# Designing a nanobody against the phosphocarrier protein HPr

The target is the phosphocarrier protein HPr from a Gammaproteobacteria bacterium.

Target sequence: MSEPMVIRHCCKIVNNHGLHTRSAAAIVELAKRFQCSIVLSSDKGESDATDMLRLMLLEASIDKEICIEASGEGAKEAVIAMTELIETGFGE

Starting nanobody, numbered sequentially along the chain: EVQLVESGGGLVQAGGSLRLSCVASGISLKNRLLAWYRQPPGNERDWVATIIKTVPIYADSVKGRFTVSRDNAKNTLYLQMNSLEPEDTATYYCWDFQNMIWGQGTLVTVSS

Folding the sequences together gives this model.
């Protein structure tokens, strides 16, 4: 098997409440629609983008950096979509 | 009051096309996680497509035939449905994940 191509991008949390229950749920819903592996990380650790509880443990508050890594089919699109969700403040 | 109103459904022959609209009031659809779902008669709601800003994602059953888009100036979410098949018969709903609300639905019937 060839080594997977990993696409990585980091951005900042822009909404006042940061990564909380509703915004984490939005991440999970978006991630479920892609066929690729997506991992989010912060200075507190990392989480698969489909793991609601571990996402909240990233403790990403406003102005904190969060990084997106994706690999597999559609990884580039996944990173773009996840970046859009974060940079729009999860619709807040 | 926040409302989503779907329209554009109707009766169409197989192979035909329809464009569904979902007009929002009380909220702006800009930068929101929005989706189309459908409920075939006697079945549960199935996911069809999702869009945030620019990147659309589709269920395998509709890829290449359906296109989701958003017009922020009109506060409207669209679903362009081409090459319709009888199995596409369903009530179609738009969904705003952030407010967790459904529209009232618009019925699409595809006859053979």
């Amino acid at each position: 098997m060839s080594e997977p191509m990993v696409i990585r991008h980091c951005c900042k949390i822009v909404n006042n409440h940061g990564l909380h229950t509703r915004s984490a749920a939005a991440i999970v819903e978006l991630a479920k629609r892609f066929q690729c592996s997506i991992v989010l990380s912060s200075d507190k650790g990392e989480s698969d983008a489909t793991d609601m509880l571990r996402l909240m443990l990233l403790e990403a508050s406003i102005d904190k950096e969060i990084c997106i890594e994706a690999s597999g089919e559609g990884a580039k699109e996944a990173v773009i979509a996840m970046t859009e969700l974060i940079e729009t403040g999860f619709g807040e | 009051e926040v409302q989503l109103v779907e329209s554009g459904g109707g009766l169409v022959q197989a192979g035909g096309s329809l464009r569904l609209s979902c007009v929002a009031s009380g909220i702006s659809l800009k930068n929101r996680l929005l989706a189309w779902y459908r409920q075939p008669p006697g079945n549960e709601r199935d996911w069809v497509a999702t869009i945030i800003k620019t990147v659309p994602i589709y269920a395998d059953s509709v890829k290449g035939r359906f296109t989701v888009s958003r017009d922020n100036a009109k506060n409207t979410l669209y679903l362009q449905m081409n090459s319709l098949e009888p199995e596409d018969t369903a009530t179609y709903y738009c969904w705003d994940f952030q407010n967790m609300i459904w529209g009232q639905g618009t019925l699409v019937t595809v006859s053979s």

All structures and effects here are computed, not measured, with each outcome drawn from a comparison of predicted interfaces.

## The CDR1 edge and the CDR2 loop

Q: What does the binder swap R32->W do in CDR1?

A: It is predicted to weaken binding. R32 only grazes target G91, and with tryptophan the model finds no reliable docking. A rigid double ring may be hard to accommodate at this edge.

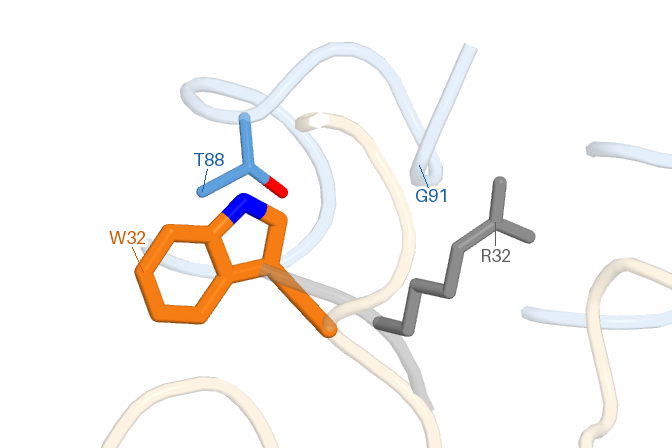
R32->W is laid onto the earlier pose near target T88 and G91, with the old side chain gray, the new one orange and target residues blue. Here and below, any dashes link polar atoms that lie close in one sampled model; the description keeps to bonds found in a majority of the models.

Q: How does T54->R in CDR2 fare?

A: It ranks worse. Binder T54 hydrogen-bonds to target E84 through both backbone and side chain. Arginine might seem a natural partner for glutamate, but this variant has no dependable pose, so a complementary charge is evidently not enough.

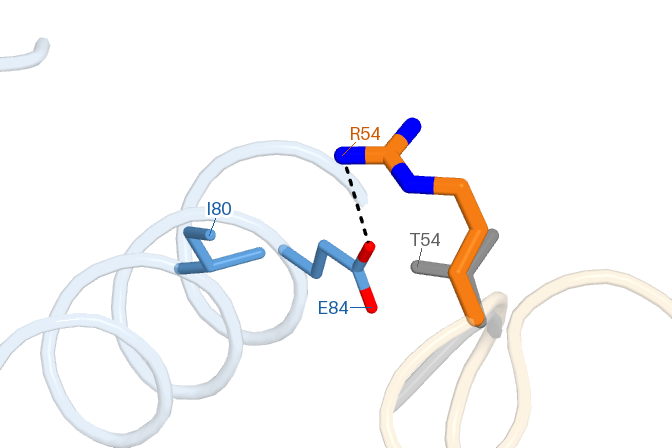
T54->R is shown with target I80 and E84.

Q: What happens with I57->Q, also in CDR2?

A: The swap is predicted to destabilize the complex. Binder I57 rests against target R33 and F34, whereas the glutamine variant cannot be placed with confidence. A polar amide probably suits the phenyl ring and the arginine's hydrocarbon stem less well.

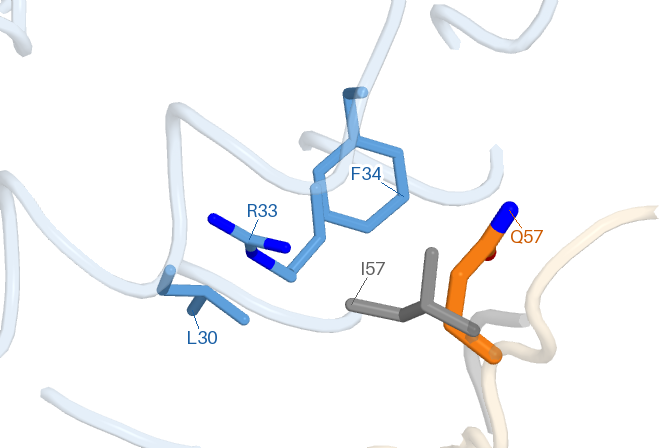
I57->Q is shown with target L30, R33 and F34.

Q: What about V55->W in the same loop?

A: This variant is inferior by the score. Binder V55 lies against I80 and A81 on a target helix. With tryptophan the docking becomes uncertain, perhaps because the ring needs more room than that surface offers.

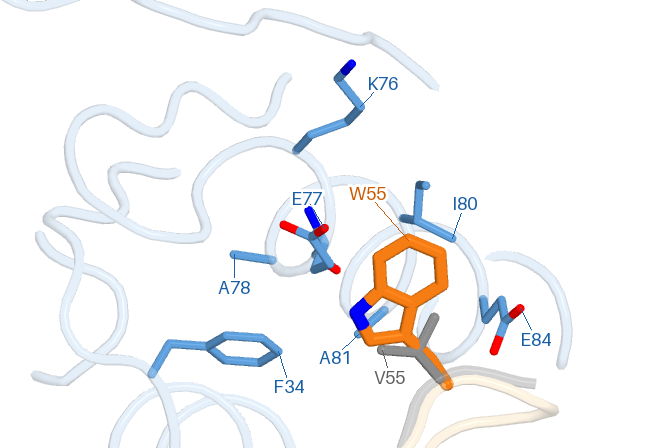
V55->W is laid onto the earlier pose near target residues including E77, I80, A81 and E84.

Q: How does R32->K in CDR1 compare?

A: It is predicted to strengthen binding and becomes the best design so far. Where arginine merely brushed target G91, lysine settles against it. Binder Q98 also gains contact with G91, while binder I52 loses target A81. Lysine keeps the positive charge with a smaller tip, which may fit this target loop better than arginine or tryptophan.

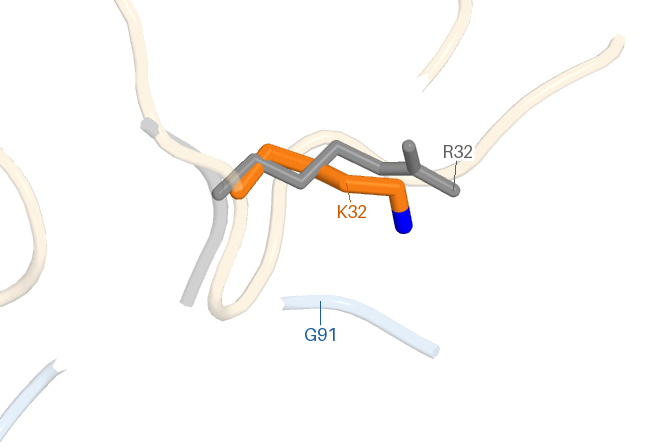
R32->K is shown with target G91.

## Around target L30, F34 and L85

Q: With K32 in place, what does I52->N in CDR2 do?

A: It ranks far worse than the best design so far. Binder I52 sits against target E84 and L85, and asparagine leaves no trustworthy pose. The likely cost is putting a polar group where a hydrocarbon side chain covered leucine.

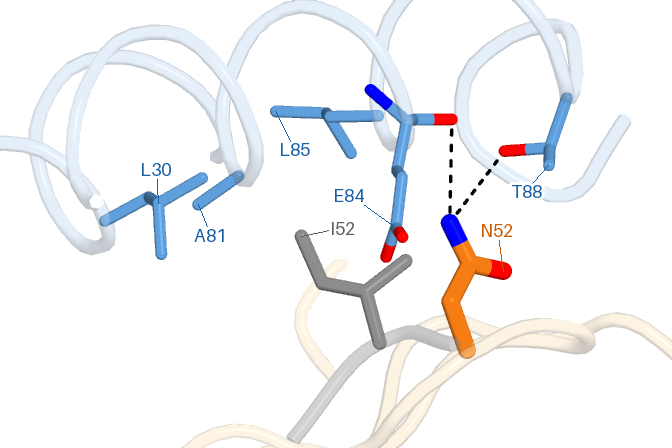
I52->N is shown with target L30, A81, E84, L85 and T88.

Q: What comes of I57->W/Q98->W, in CDR2 and CDR3?

A: The pair is predicted to destabilize the complex severely. Binder I57 had touched target R33 and F34. Binder Q98 had hydrogen-bonded through its backbone to target R22, bonded to the backbone of F90, and leaned on F90 and G91. The variant has no convincing placement. Added bulk is a plausible cause, but neither swap can be blamed alone.

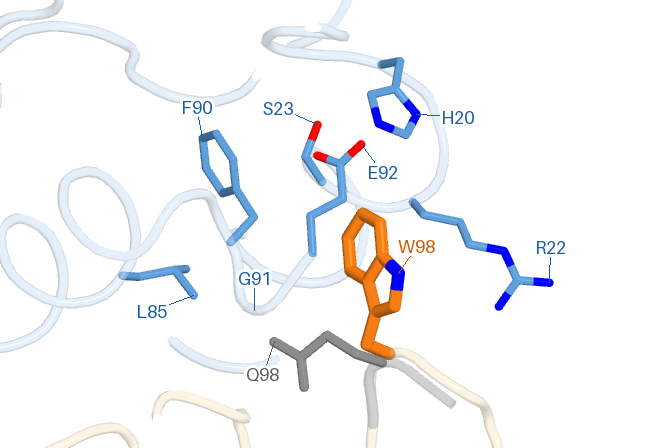
The Q98->W swap of this pair is shown with target residues including R22, F90, G91 and E92.

Q: How does I52->V fare?

A: It is superior by the score, and V52 is carried forward. Valine keeps isoleucine's contacts with target E84 and L85 and restores one with L30 that the starting design had. Nearby, binder T54 now nestles against E84, while binder K53 loses target T88. Removing one carbon while keeping the branched shape may let CDR2 seat more comfortably.

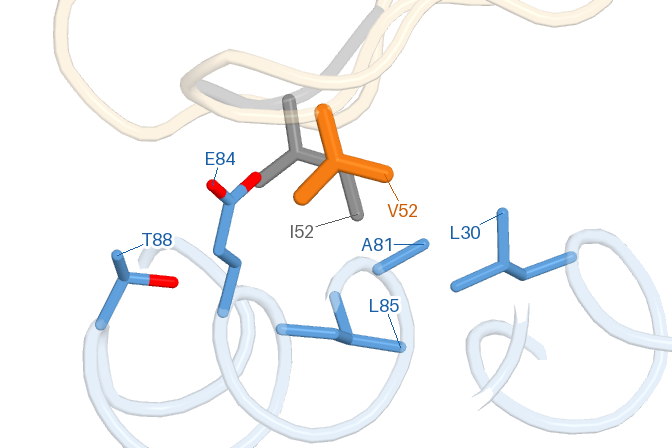
I52->V is shown with target L30, A81, E84, L85 and T88.

Q: And the same swap further along CDR2, I57->V?

A: Binding is predicted to strengthen, so V57 joins K32 and V52 in the best design so far. Valine touches target R33 and F34 just as isoleucine did. Binder T54 loses its packing against target E84, and binder V55 loses target A81. These contacts do not explain the gain, though a small nonpolar residue appears sufficient here.

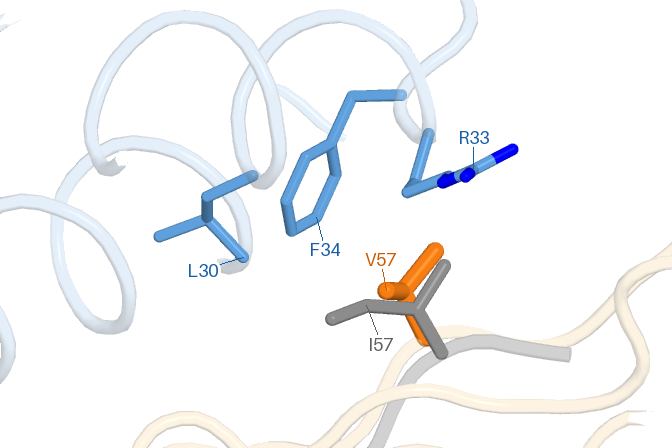
I57->V is shown with target L30, R33 and F34.

## Target E84 and the CDR3 contacts

Q: What is the effect of T54->N in CDR2?

A: It is predicted to weaken binding sharply. Binder T54 holds target E84 by backbone and side-chain hydrogen bonds. Asparagine can also donate hydrogen bonds, yet the model cannot settle on a pose, leaving the cause unclear.

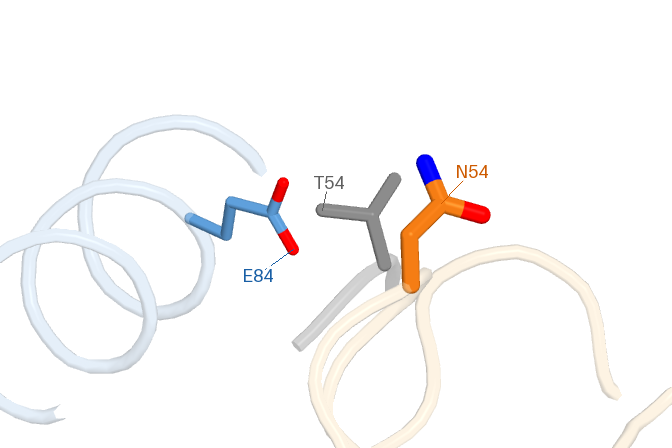
T54->N is shown with target E84.

Q: What does Q98->Y do in CDR3?

A: It ranks about the same, so Q98 stays. Tyrosine keeps the backbone hydrogen bond to target R22 and the contact with G91, but gives up glutamine's bond to the F90 backbone. It adds hydrogen bonds to target H20 and E92 and lies against R22 and E92, while binder L33 loses target E29. The gains and losses may cancel: more contacts need not mean a better design.

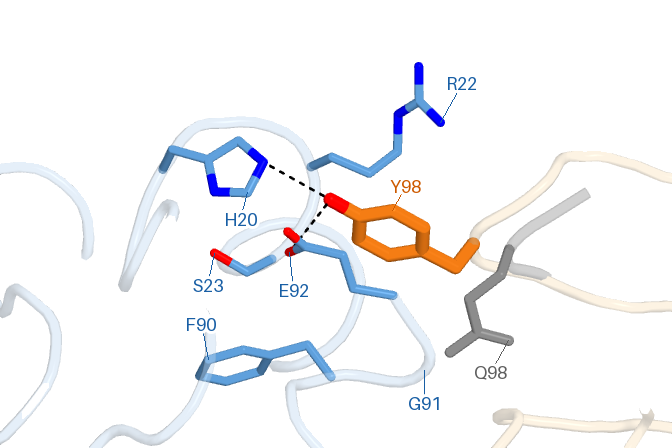
Q98->Y is shown with target residues including H20, R22, F90, G91 and E92.

Q: How does its neighbor respond to F97->L?

A: The variant is inferior by the score. Binder F97 spans target A25, A26 and E29, while leucine reaches only the latter two. Binder L33 also loses target E29, and binder Q98 loses G91. A new hydrogen bond from binder K32 to the G91 backbone does not compensate, nor does renewed packing of binder T54 and V55 on target E84 and A81, respectively. The flat ring probably covers this alanine-rich surface better.

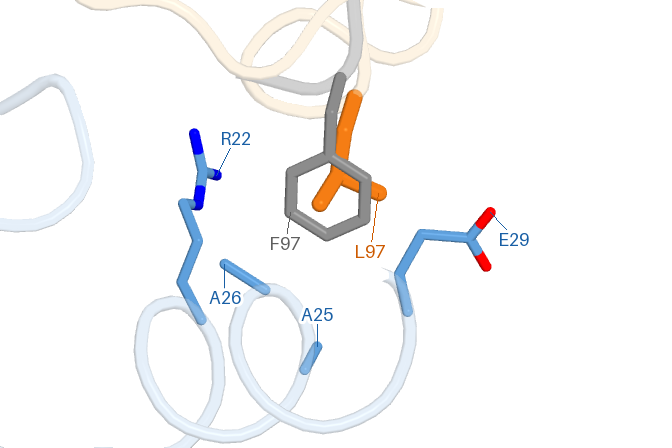
F97->L is shown with target R22, A25, A26 and E29.

Q: Back in CDR2, what happens with T54->K?

A: Predicted binding is essentially unchanged, and T54 is retained. Lysine keeps the backbone hydrogen bond to target E84 but loses the side-chain one, while binder V55 gains contact with E84. The side-chain bond therefore seems dispensable. Since lysine is tolerated, neither length nor positive charge alone explains the arginine result.

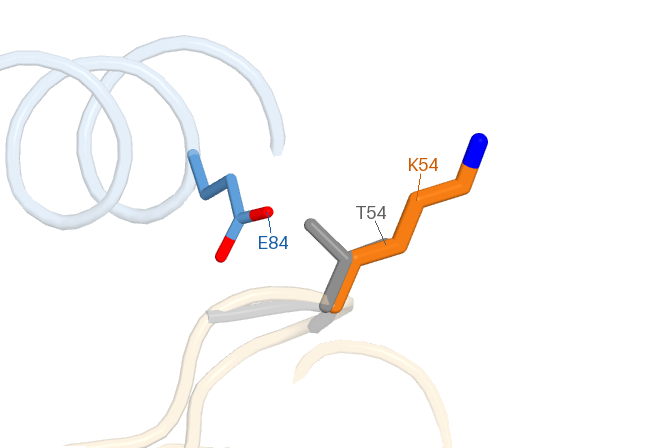
T54->K is shown with target E84.

Q: And T54->S?

A: It ranks level with the best design so far, which keeps threonine. Serine preserves both hydrogen bonds to target E84, suggesting that threonine's methyl group adds little. The backbone bond is common to all three residues tolerated here.

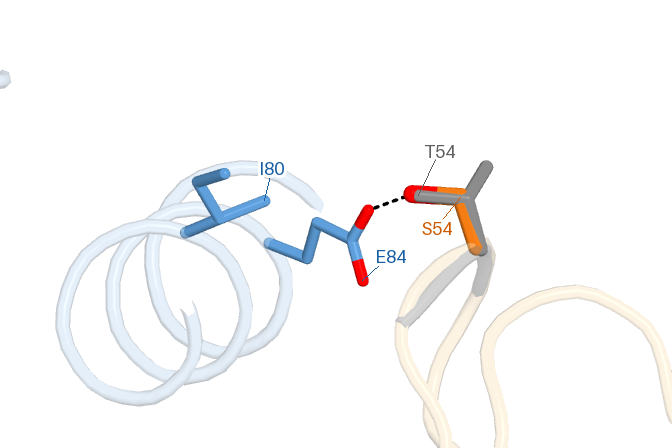
T54->S is shown with target I80 and E84.

## The helical face around target L30

Q: What does V52->L do in CDR2?

A: It is predicted to destabilize the complex greatly. Leucine still meets target E84 and L85 but loses L30. Binder V55 regains target A81, while across the interface binder Q98 loses its backbone hydrogen bond to target R22. Valine and isoleucine branch right next to the backbone, whereas leucine branches further out and may shift the whole binder.

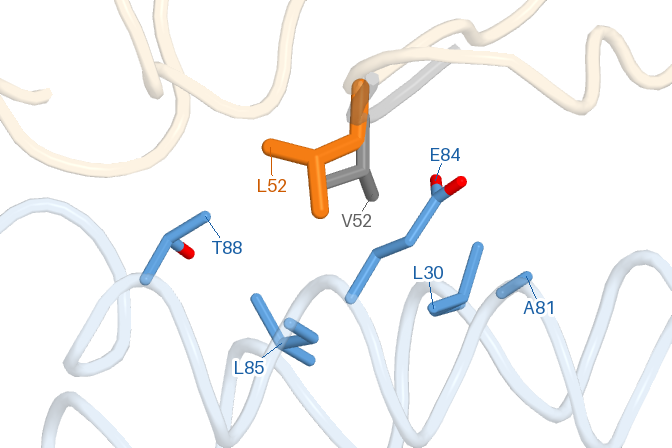
V52->L is shown with target L30, A81, E84, L85 and T88.

Q: What follows from L33->M/N99->D, in CDR1 and CDR3?

A: The pair ranks better, and both swaps are kept. Binder M33 retains leucine's contacts with target A26 and E29 and extends to L30. Binder N99 only skimmed target R22, and D99 has no consistent target contact. Methionine's flexible reach could help, as could aspartate's charge near an arginine, but the two effects cannot be separated.

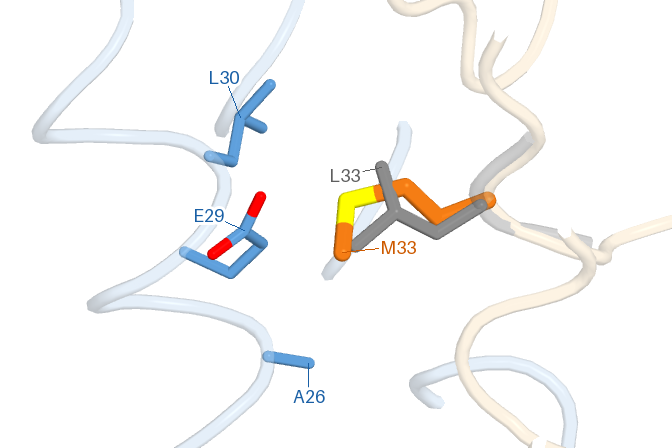
The L33->M swap of this pair is shown with target A26, E29 and L30.

## What HPr wants from a binder

The best design overall carries R32->K/L33->M/I52->V/I57->V/N99->D. It ranks far better than the start, and its interface is predicted with confidence.

Final sequence: EVQLVESGGGLVQAGGSLRLSCVASGISLKNKMLAWYRQPPGNERDWVATIVKTVPVYADSVKGRFTVSRDNAKNTLYLQMNSLEPEDTATYYCWDFQDMIWGQGTLVTVSS

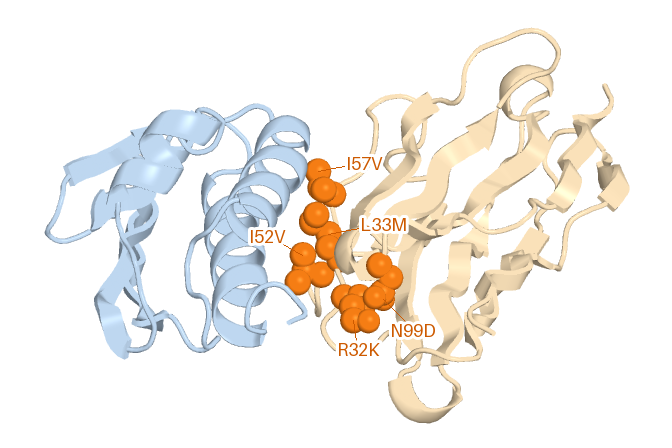
The whole final complex shows the target in pale blue, the binder in pale orange and the side chains that differ from the start as orange spheres.

The predictions favor compact, branched nonpolar side chains in CDR2: binder V52 against target L30, E84 and L85, V55 against E77 and I80, and V57 against R33 and F34. Over target A25, A26 and E29, they prefer the ring of binder F97 to leucine. Binder M33 covers the adjoining L30, though its benefit is seen only together with D99.

The modelled polar anchors are hydrogen bonds from the backbones of binder K53 and T54 to target E84, and from binder Q98 to target R22 and F90. Binder position 54 accepts threonine, serine or lysine, position 98 accepts glutamine or tyrosine, and position 32 does best with lysine. Untested support comes from binder N31 against target T88, framework W47 against target R33, and framework Y37 hydrogen-bonding to target E29 and R33.

In the binder, the predictions disfavor polar amides at 52 and 57, leucine at 52, arginine or asparagine at 54, and tryptophan at 32, at 55, or at 57 and 98 together. Overall, they reward small adjustments of fit over added bulk.